# Fitting a minibinder to a nonstructural protein

How can a binder cover exposed methionine and leucine side chains while satisfying the backbone groups and charges beside them? This site on the target, a nonstructural protein, poses that problem where a strand runs next to a helix. The binder is an 83-residue minibinder. All structures and binding effects described here are computed, and confirming them would take experiments.

Target sequence: MKYPIYVIRDIKTTYLTPTIDFNDASAMRNFSHVLKQEGSVLHSSPQDYSLWKIGVFDNETGDLENMLPELVMEGSSVPQE

Starting binder: GSGGGRKLRLVAVKVYREEKIMQFKFEDEQGRIAAAIYLEMDPDDVDEEEFIRRLKKVLERKGVSPEDAERLAREALARVKAQ

Here is the predicted structure of the unmutated complex.
Amino acid sequence: MKYPIYVIRDIKTTYLTPTIDFNDASAMRNFSHVLKQEGSVLHSSPQDYSLWKIGVFDNETGDLENMLPELVMEGSSVPQE
Amino acid sequence: GSGGGRKLRLVAVKVYREEKIMQFKFEDEQGRIAAAIYLEMDPDDVDEEEFIRRLKKVLERKGVSPEDAERLAREALARVKAQ
């Protein structure tokens, strides 16, 4: 199967560790959960973060397919508390 | 206000009915995606005031004038209702 690869971009530093998800809907929900965690630095400054799709992983071949990074959602679209 | 905010246009509306989420993408004048907005809300039972408020907040943060941000948010709402 092919799984999209996502990263969180911090506009003040760099990209965070990439993760794999099933689709954009799942990735967006997971990103929003991270932004709502009161103990995370993302929660205090959600406007500094955004979610990007950067590639595709094929778990049958081990292939990584590059793509032009695609903005999926802004951190600022997640309501606080 | 006086006009002169950033010019964006709505280019994508995706509705995930089972997940109760929506995604909106806006392009700048160069055709680059300049804003992508996530909204966790039932697309079949939209709170229109909250919908508009949340899209406007992100668009205004991106430099869109309050008047254009409202117009774009209402355009997005109409597109959701058409699906």

Each trial is compared with the parent sequence, the best design up to that point. Residues belong to the binder unless identified as the target's.

## Trial 1: A36M

Is the predicted effect of A36M on affinity positive, negative, or null?

Result: Strongly negative, so the parent sequence stays. A36, on the third strand, lies against target L71, V72 and M73 and hydrogen-bonds backbone to backbone with target E74. Methionine yields no reliably modelled complex, suggesting little room where the backbones meet.

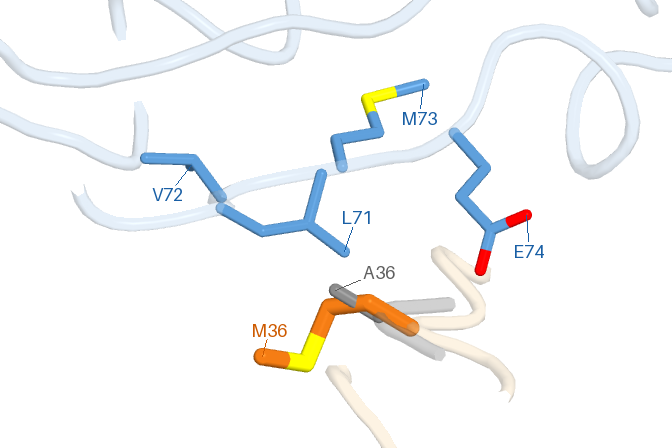
A36M near target L71, V72, M73 and E74, with the old side chain gray, the new one orange and target residues blue. Dashes in these pictures mark polar contacts in a single prediction; the discussion ignores those that don't recur across predictions.

## Trial 2: A35V+Y38A

Does predicted binding rise after A35V+Y38A?

Result: Yes, it rises, and both third-strand changes carry forward. Alanine gives up the tyrosine's contacts with target M28 and S32 but keeps those with target M73 and, through a backbone hydrogen bond, S77. I21 now reaches target M28, while A36 loses a hydrogen bond to target E74 but stays paired with it. Position 35 only grazes target L71 and E74 either way. Removing the ring may allow a closer fit, though neither change is tested alone.

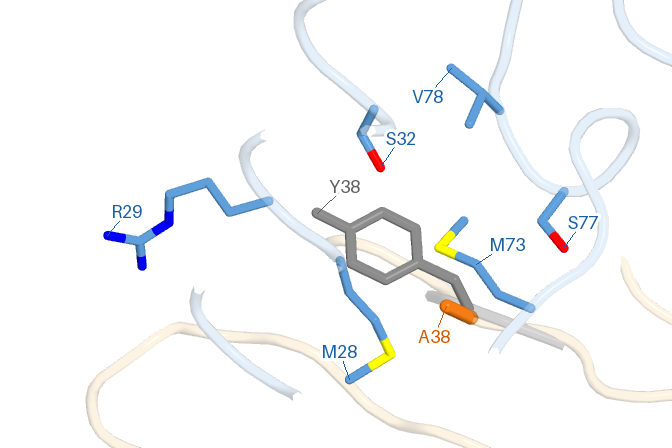
Y38A near target M28, S32, M73 and S77.

## Trial 3: A36K

How does A36K affect modelled binding to the target?

Result: Very unfavourably, and alanine stays. A36 nestles against target L71 and V72 while pairing with target E74. With lysine, the binder cannot be placed with confidence, plausibly because a long, charged side chain crowds this nonpolar spot.

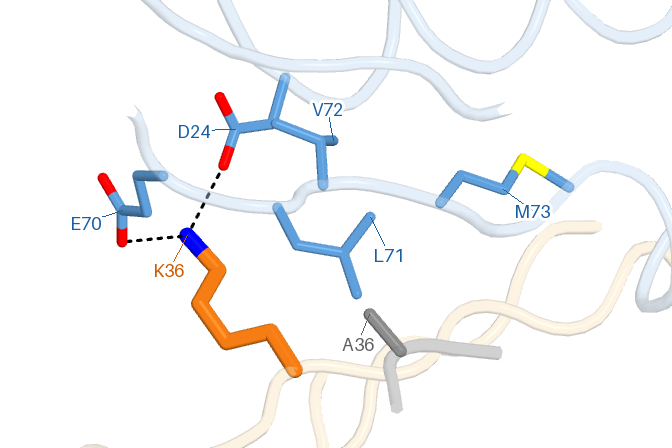
Binder change A36K near target E70, L71, V72 and M73.

## Trial 4: I21F+I37L

Does I21F+I37L leave predicted binding intact?

Result: No, it severely impairs it, and both changes are dropped. I21, on the second strand, rests against target M28 and R29, while I37, on the third, brushes target S77. The variant has no dependable bound structure. The aromatic ring may fit poorly, but this trial cannot separate the two changes.

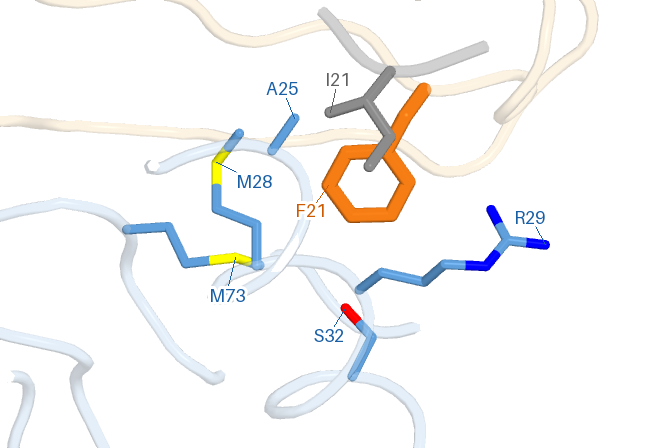
I21F near target A25, M28, R29 and S32.

## Trial 5: A36M

With A35V+Y38A in place, is the predicted effect of A36M positive, negative, or null?

Result: Strongly negative, and the change is discarded. Alanine's fit against target L71, V72 and E74 gives way to an uncertain placement. Shrinking nearby position 38 apparently makes no room for methionine.

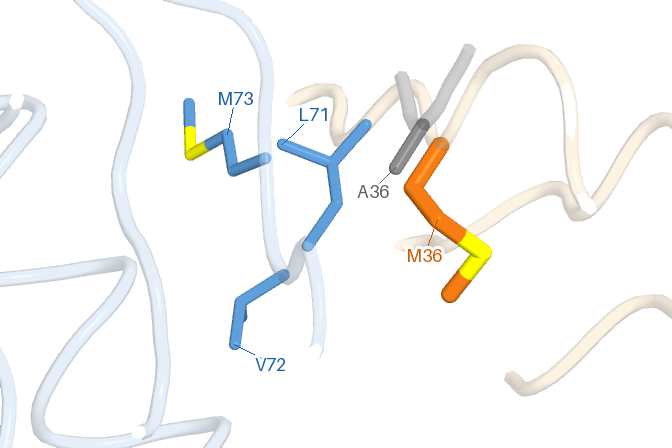
A36M near target L71, V72 and M73.

## Trial 6: E40G

Does computed binding rise after E40G?

Result: No, it falls, so the parent sequence stands. E40, on the third strand, forms a salt bridge with target K36, whereas glycine makes no lasting contact. Removing that interaction without a substitute probably costs something, and glycine may also loosen the strand.

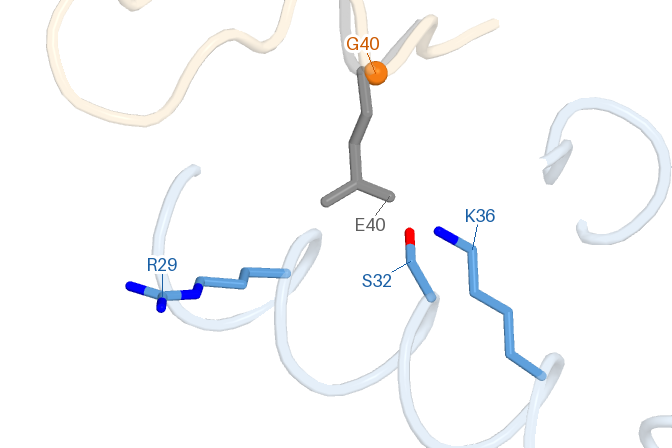
E40G near target R29, S32 and K36.

## Trial 7: E40I

How does E40I affect predicted binding?

Result: Favourably: it improves, and I40 joins the parent sequence. The salt bridge to target K36 is traded for packing against target R29. I21 also gains contact with target A25, while A36 loses its packing with target V72. Unlike glycine, isoleucine suits a strand and can cover arginine's hydrocarbon stem, which may explain the gain.

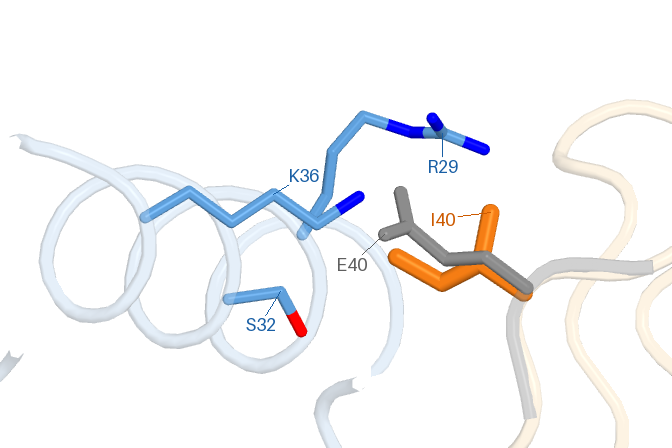
E40I near target R29, S32 and K36.

## Trial 8: I21F+F24Q+I37V+A38Y

Does I21F+F24Q+I37V+A38Y leave modelled binding intact?

Result: No, it greatly impairs it, and none is kept. In the parent sequence, I21 meets target A25 and M28, A38 meets target M73 and S77, I37 skims target S77, and F24 has no consistent target contact. The variant yields no trustworthy complex. Added bulk at 21 and 38, or a fold weakened by polar Q24, could each contribute.

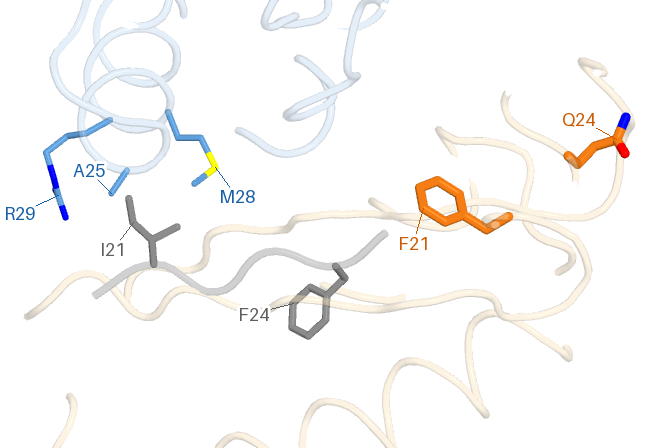
I21F+F24Q near target A25, M28 and R29, with the variant overlaid on the earlier design's pose.

## Trial 9: K20D+A38D

Is the computed effect of K20D+A38D on affinity positive, negative, or null?

Result: Strongly negative, and the pair is dropped. K20, on the second strand, lightly touches target R29, while A38 sits against target M73. No convincing bound arrangement remains. Burying aspartate beside methionine is a plausible penalty, although K20D may share responsibility.

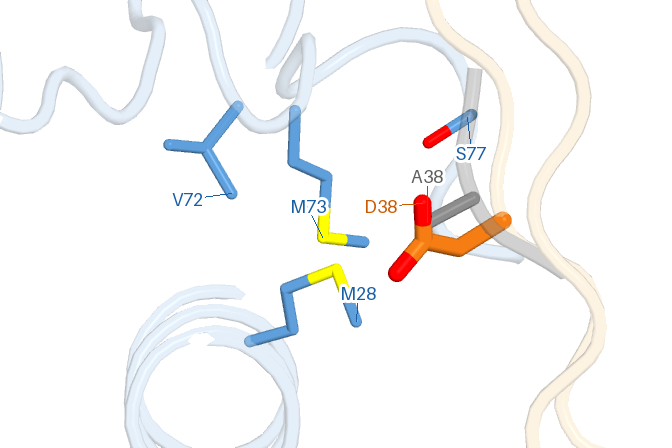
A38D near target M28, V72, M73 and S77.

## Trial 10: A36M

With I40 in place, does predicted binding rise after A36M?

Result: No, it falls sharply, and alanine remains. A36 now contacts target L71 and pairs with target E74. Methionine again leaves the complex unresolved, consistent with a size limit in all three backgrounds.

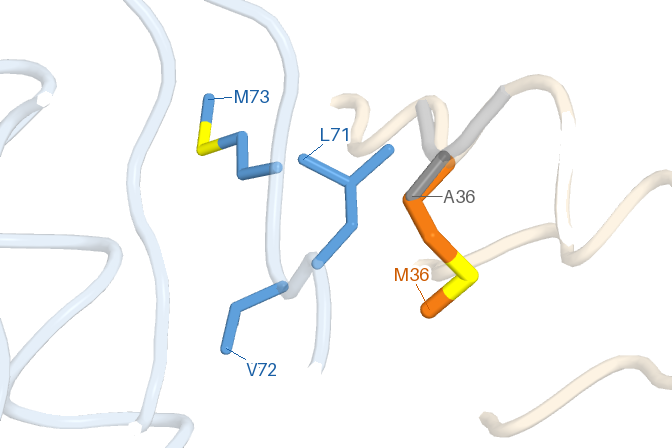
A36M beside target L71, V72 and M73.

## Trial 11: Q23H

How does Q23H affect computed binding?

Result: Very unfavourably, so glutamine stays. Both residues, on the second strand, lie against target M28 and hydrogen-bond to the backbone of target V72. However, K25 loses its hydrogen bond to the backbone of target L71. The rigid ring may shift the local geometry, though the contacts hardly explain so large a drop.

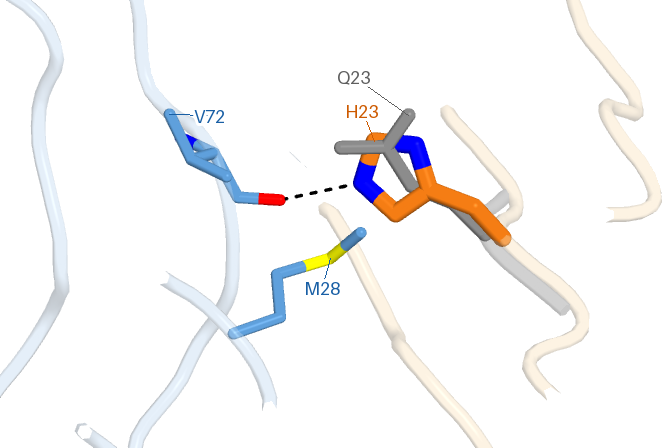
Q23H near target M28 and V72.

## Trial 12: A38Y+R54Q+V58I+K62Q

Does A38Y+R54Q+V58I+K62Q leave predicted binding intact?

Result: No, it badly impairs it, and all four are discarded. In the parent sequence, A38 adjoins target M73. On the first helix, R54 hydrogen-bonds to the backbone of target S77 and contacts target P79, V58 meets target S76, and K62 forms a salt bridge with target E74. The variant has no reliable placement, perhaps through crowding, lost charges or both.

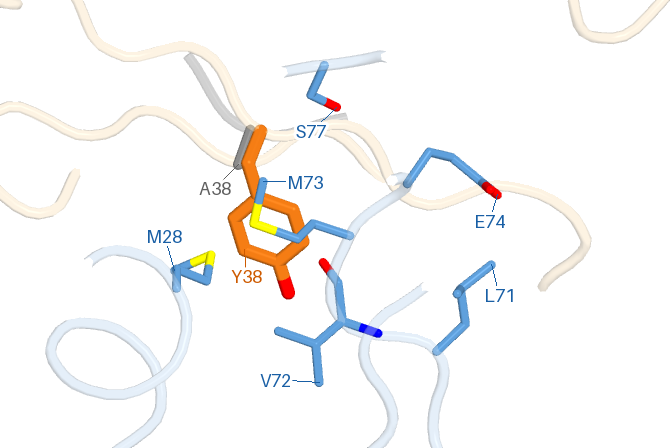
A38Y near target M28, M73 and S77, with the variant overlaid on the earlier design's pose.

## Trial 13: A34V

Is the expected effect of A34V on affinity positive, negative, or null?

Result: Essentially null, and the parent sequence stands. Either residue at this third-strand position only brushes target L71 and E74, so the extra methyl groups seem neither to fill a gap nor to clash.

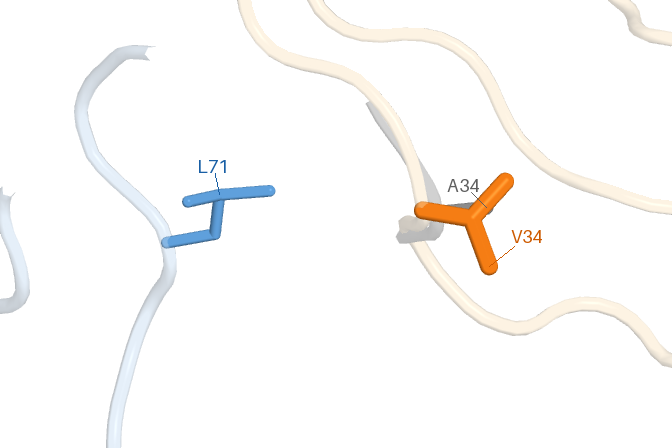
A34V near target L71.

## Trial 14: R61L

Does modelled binding rise after R61L?

Result: Yes, it rises, and L61 carries forward. Arginine, on the first helix, leans against target Q47, whereas leucine merely grazes target S76. These contacts do not explain the gain.

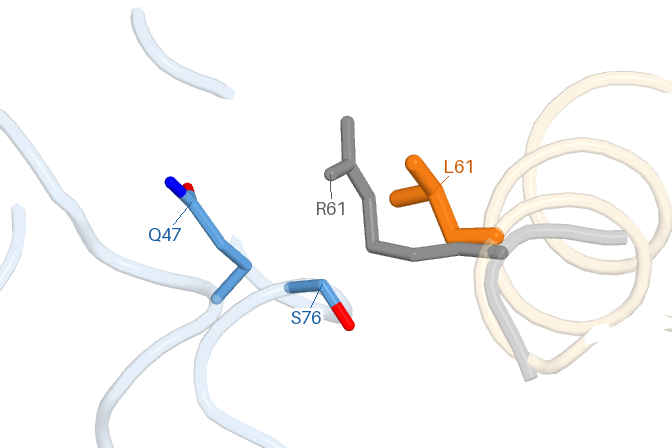
R61L near target Q47 and S76.

## Trial 15: I21F

How does I21F alone affect predicted binding?

Result: Very unfavourably, and isoleucine is retained. I21 fits against target A25 and M28, while phenylalanine gives no credible complex, probably because its ring is too bulky beside the target helix. This change may therefore account for the losses in trials 4 and 8, without clearing its companions there.

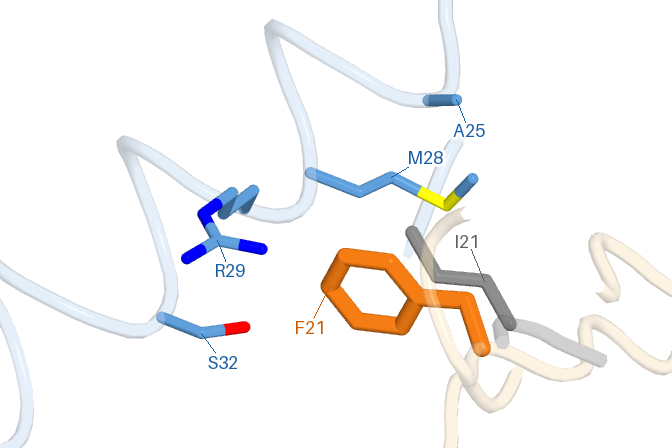
I21F beside target A25, M28, R29 and S32.

## Trial 16: S2P+I40L+K56R+D68E

Does S2P+I40L+K56R+D68E leave computed binding intact?

Result: Yes, and it improves it, so all four carry forward. I40 by now only skims target S32, and leucine lightly touches both target R29 and S32. Loop position 2 and helical positions 56 and 68 make no persistent target contact before or after. Such small contact differences cannot assign the gain to any one change.

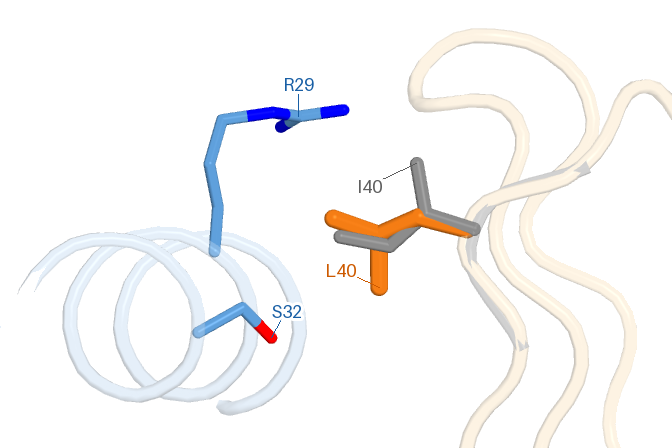
I40L near target R29 and S32.

## Trial 17: I21L+A38I

Is the predicted effect of I21L+A38I on affinity positive, negative, or null?

Result: Strongly negative, and neither is kept. Position 21 leaves target A25 and M28 for target R29. I38 reaches target M28 while retaining the contacts with target M73 and S77, and V58 loses contact with target E74. The larger residue at 38 may displace position 21, though leucine's shape could also be responsible.

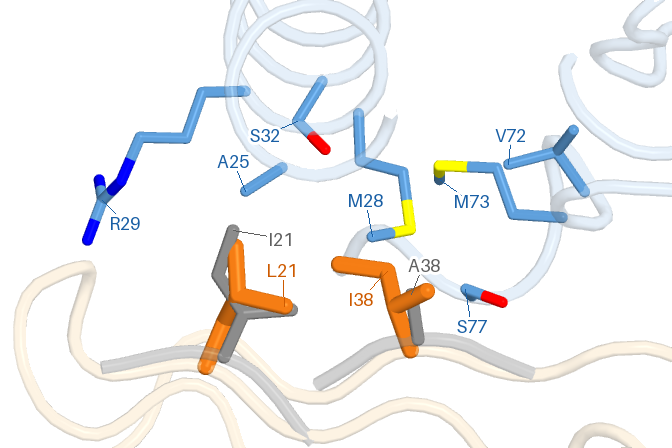
I21L+A38I near target A25, M28, R29, M73 and S77.

## Trial 18: K25E+A36W+L40T+R54M

Does predicted binding rise after K25E+A36W+L40T+R54M?

Result: No, it falls steeply, and the parent sequence stays. K25, on the second strand, forms a salt bridge with target E70 and a hydrogen bond to the backbone of target L71. A36 meets target L71 and E74, L40 brushes target R29 and S32, and R54 engages target S77 and P79. The variant cannot be reliably positioned. Charge repulsion at 25, crowding at 36 and a lost hydrogen bond at 54 are all plausible causes.

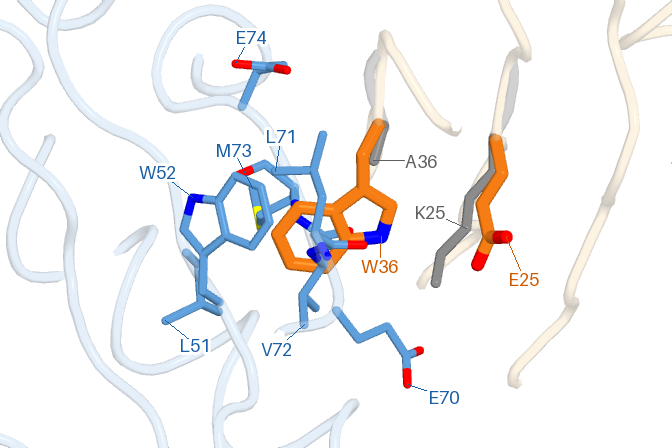
K25E+A36W near target E70, L71, M73 and E74, with the variant overlaid on the earlier design's pose.

## What does this target want from a binder?

The best design comes from trial 16 and is predicted to bind far better than the start, with a confidently modelled interface. It carries S2P+A35V+Y38A+E40L+K56R+R61L+D68E.

Final binder: GPGGGRKLRLVAVKVYREEKIMQFKFEDEQGRIAVAIALLMDPDDVDEEEFIRRLRKVLELKGVSPEEAERLAREALARVKAQ

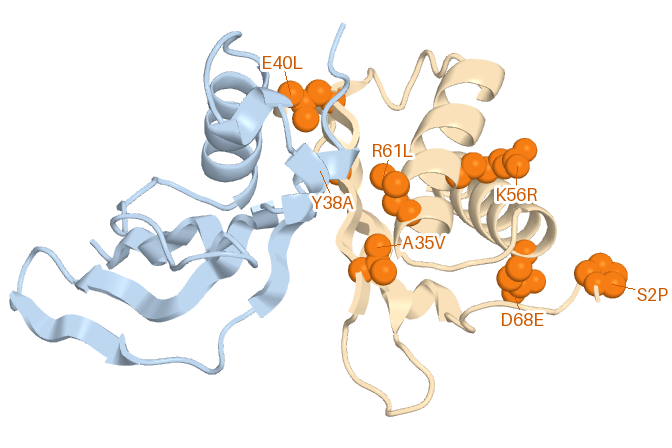
The final complex, with the target pale blue, the binder pale orange and side chains that differ from the start as orange spheres.

The predictions favour alanine at 36 and 38, where the binder's backbone hydrogen-bonds to target E74 and S77 and its methyl groups meet target L71 and M73. Y16 and I21 provide nonpolar cover for target A25 and M28, with E19 engaging target A25 and R29 and I33 resting on target L71.

Polar side chains complete the interface: Q23 and R54 bond to the target's backbone, while K25 and K62 pair with target E70 and E74. V58 adds packing against target E74 and S76. At the rim, the predictions favour isoleucine or leucine at 40 and leucine at 61.

They argue against long side chains at 36, phenylalanine at 21, histidine at 23 and glycine at 40. Bulk or negative charge at 38, and loss of the positive charges at 25, 54 and 62, also look risky, although that evidence comes only from combined changes.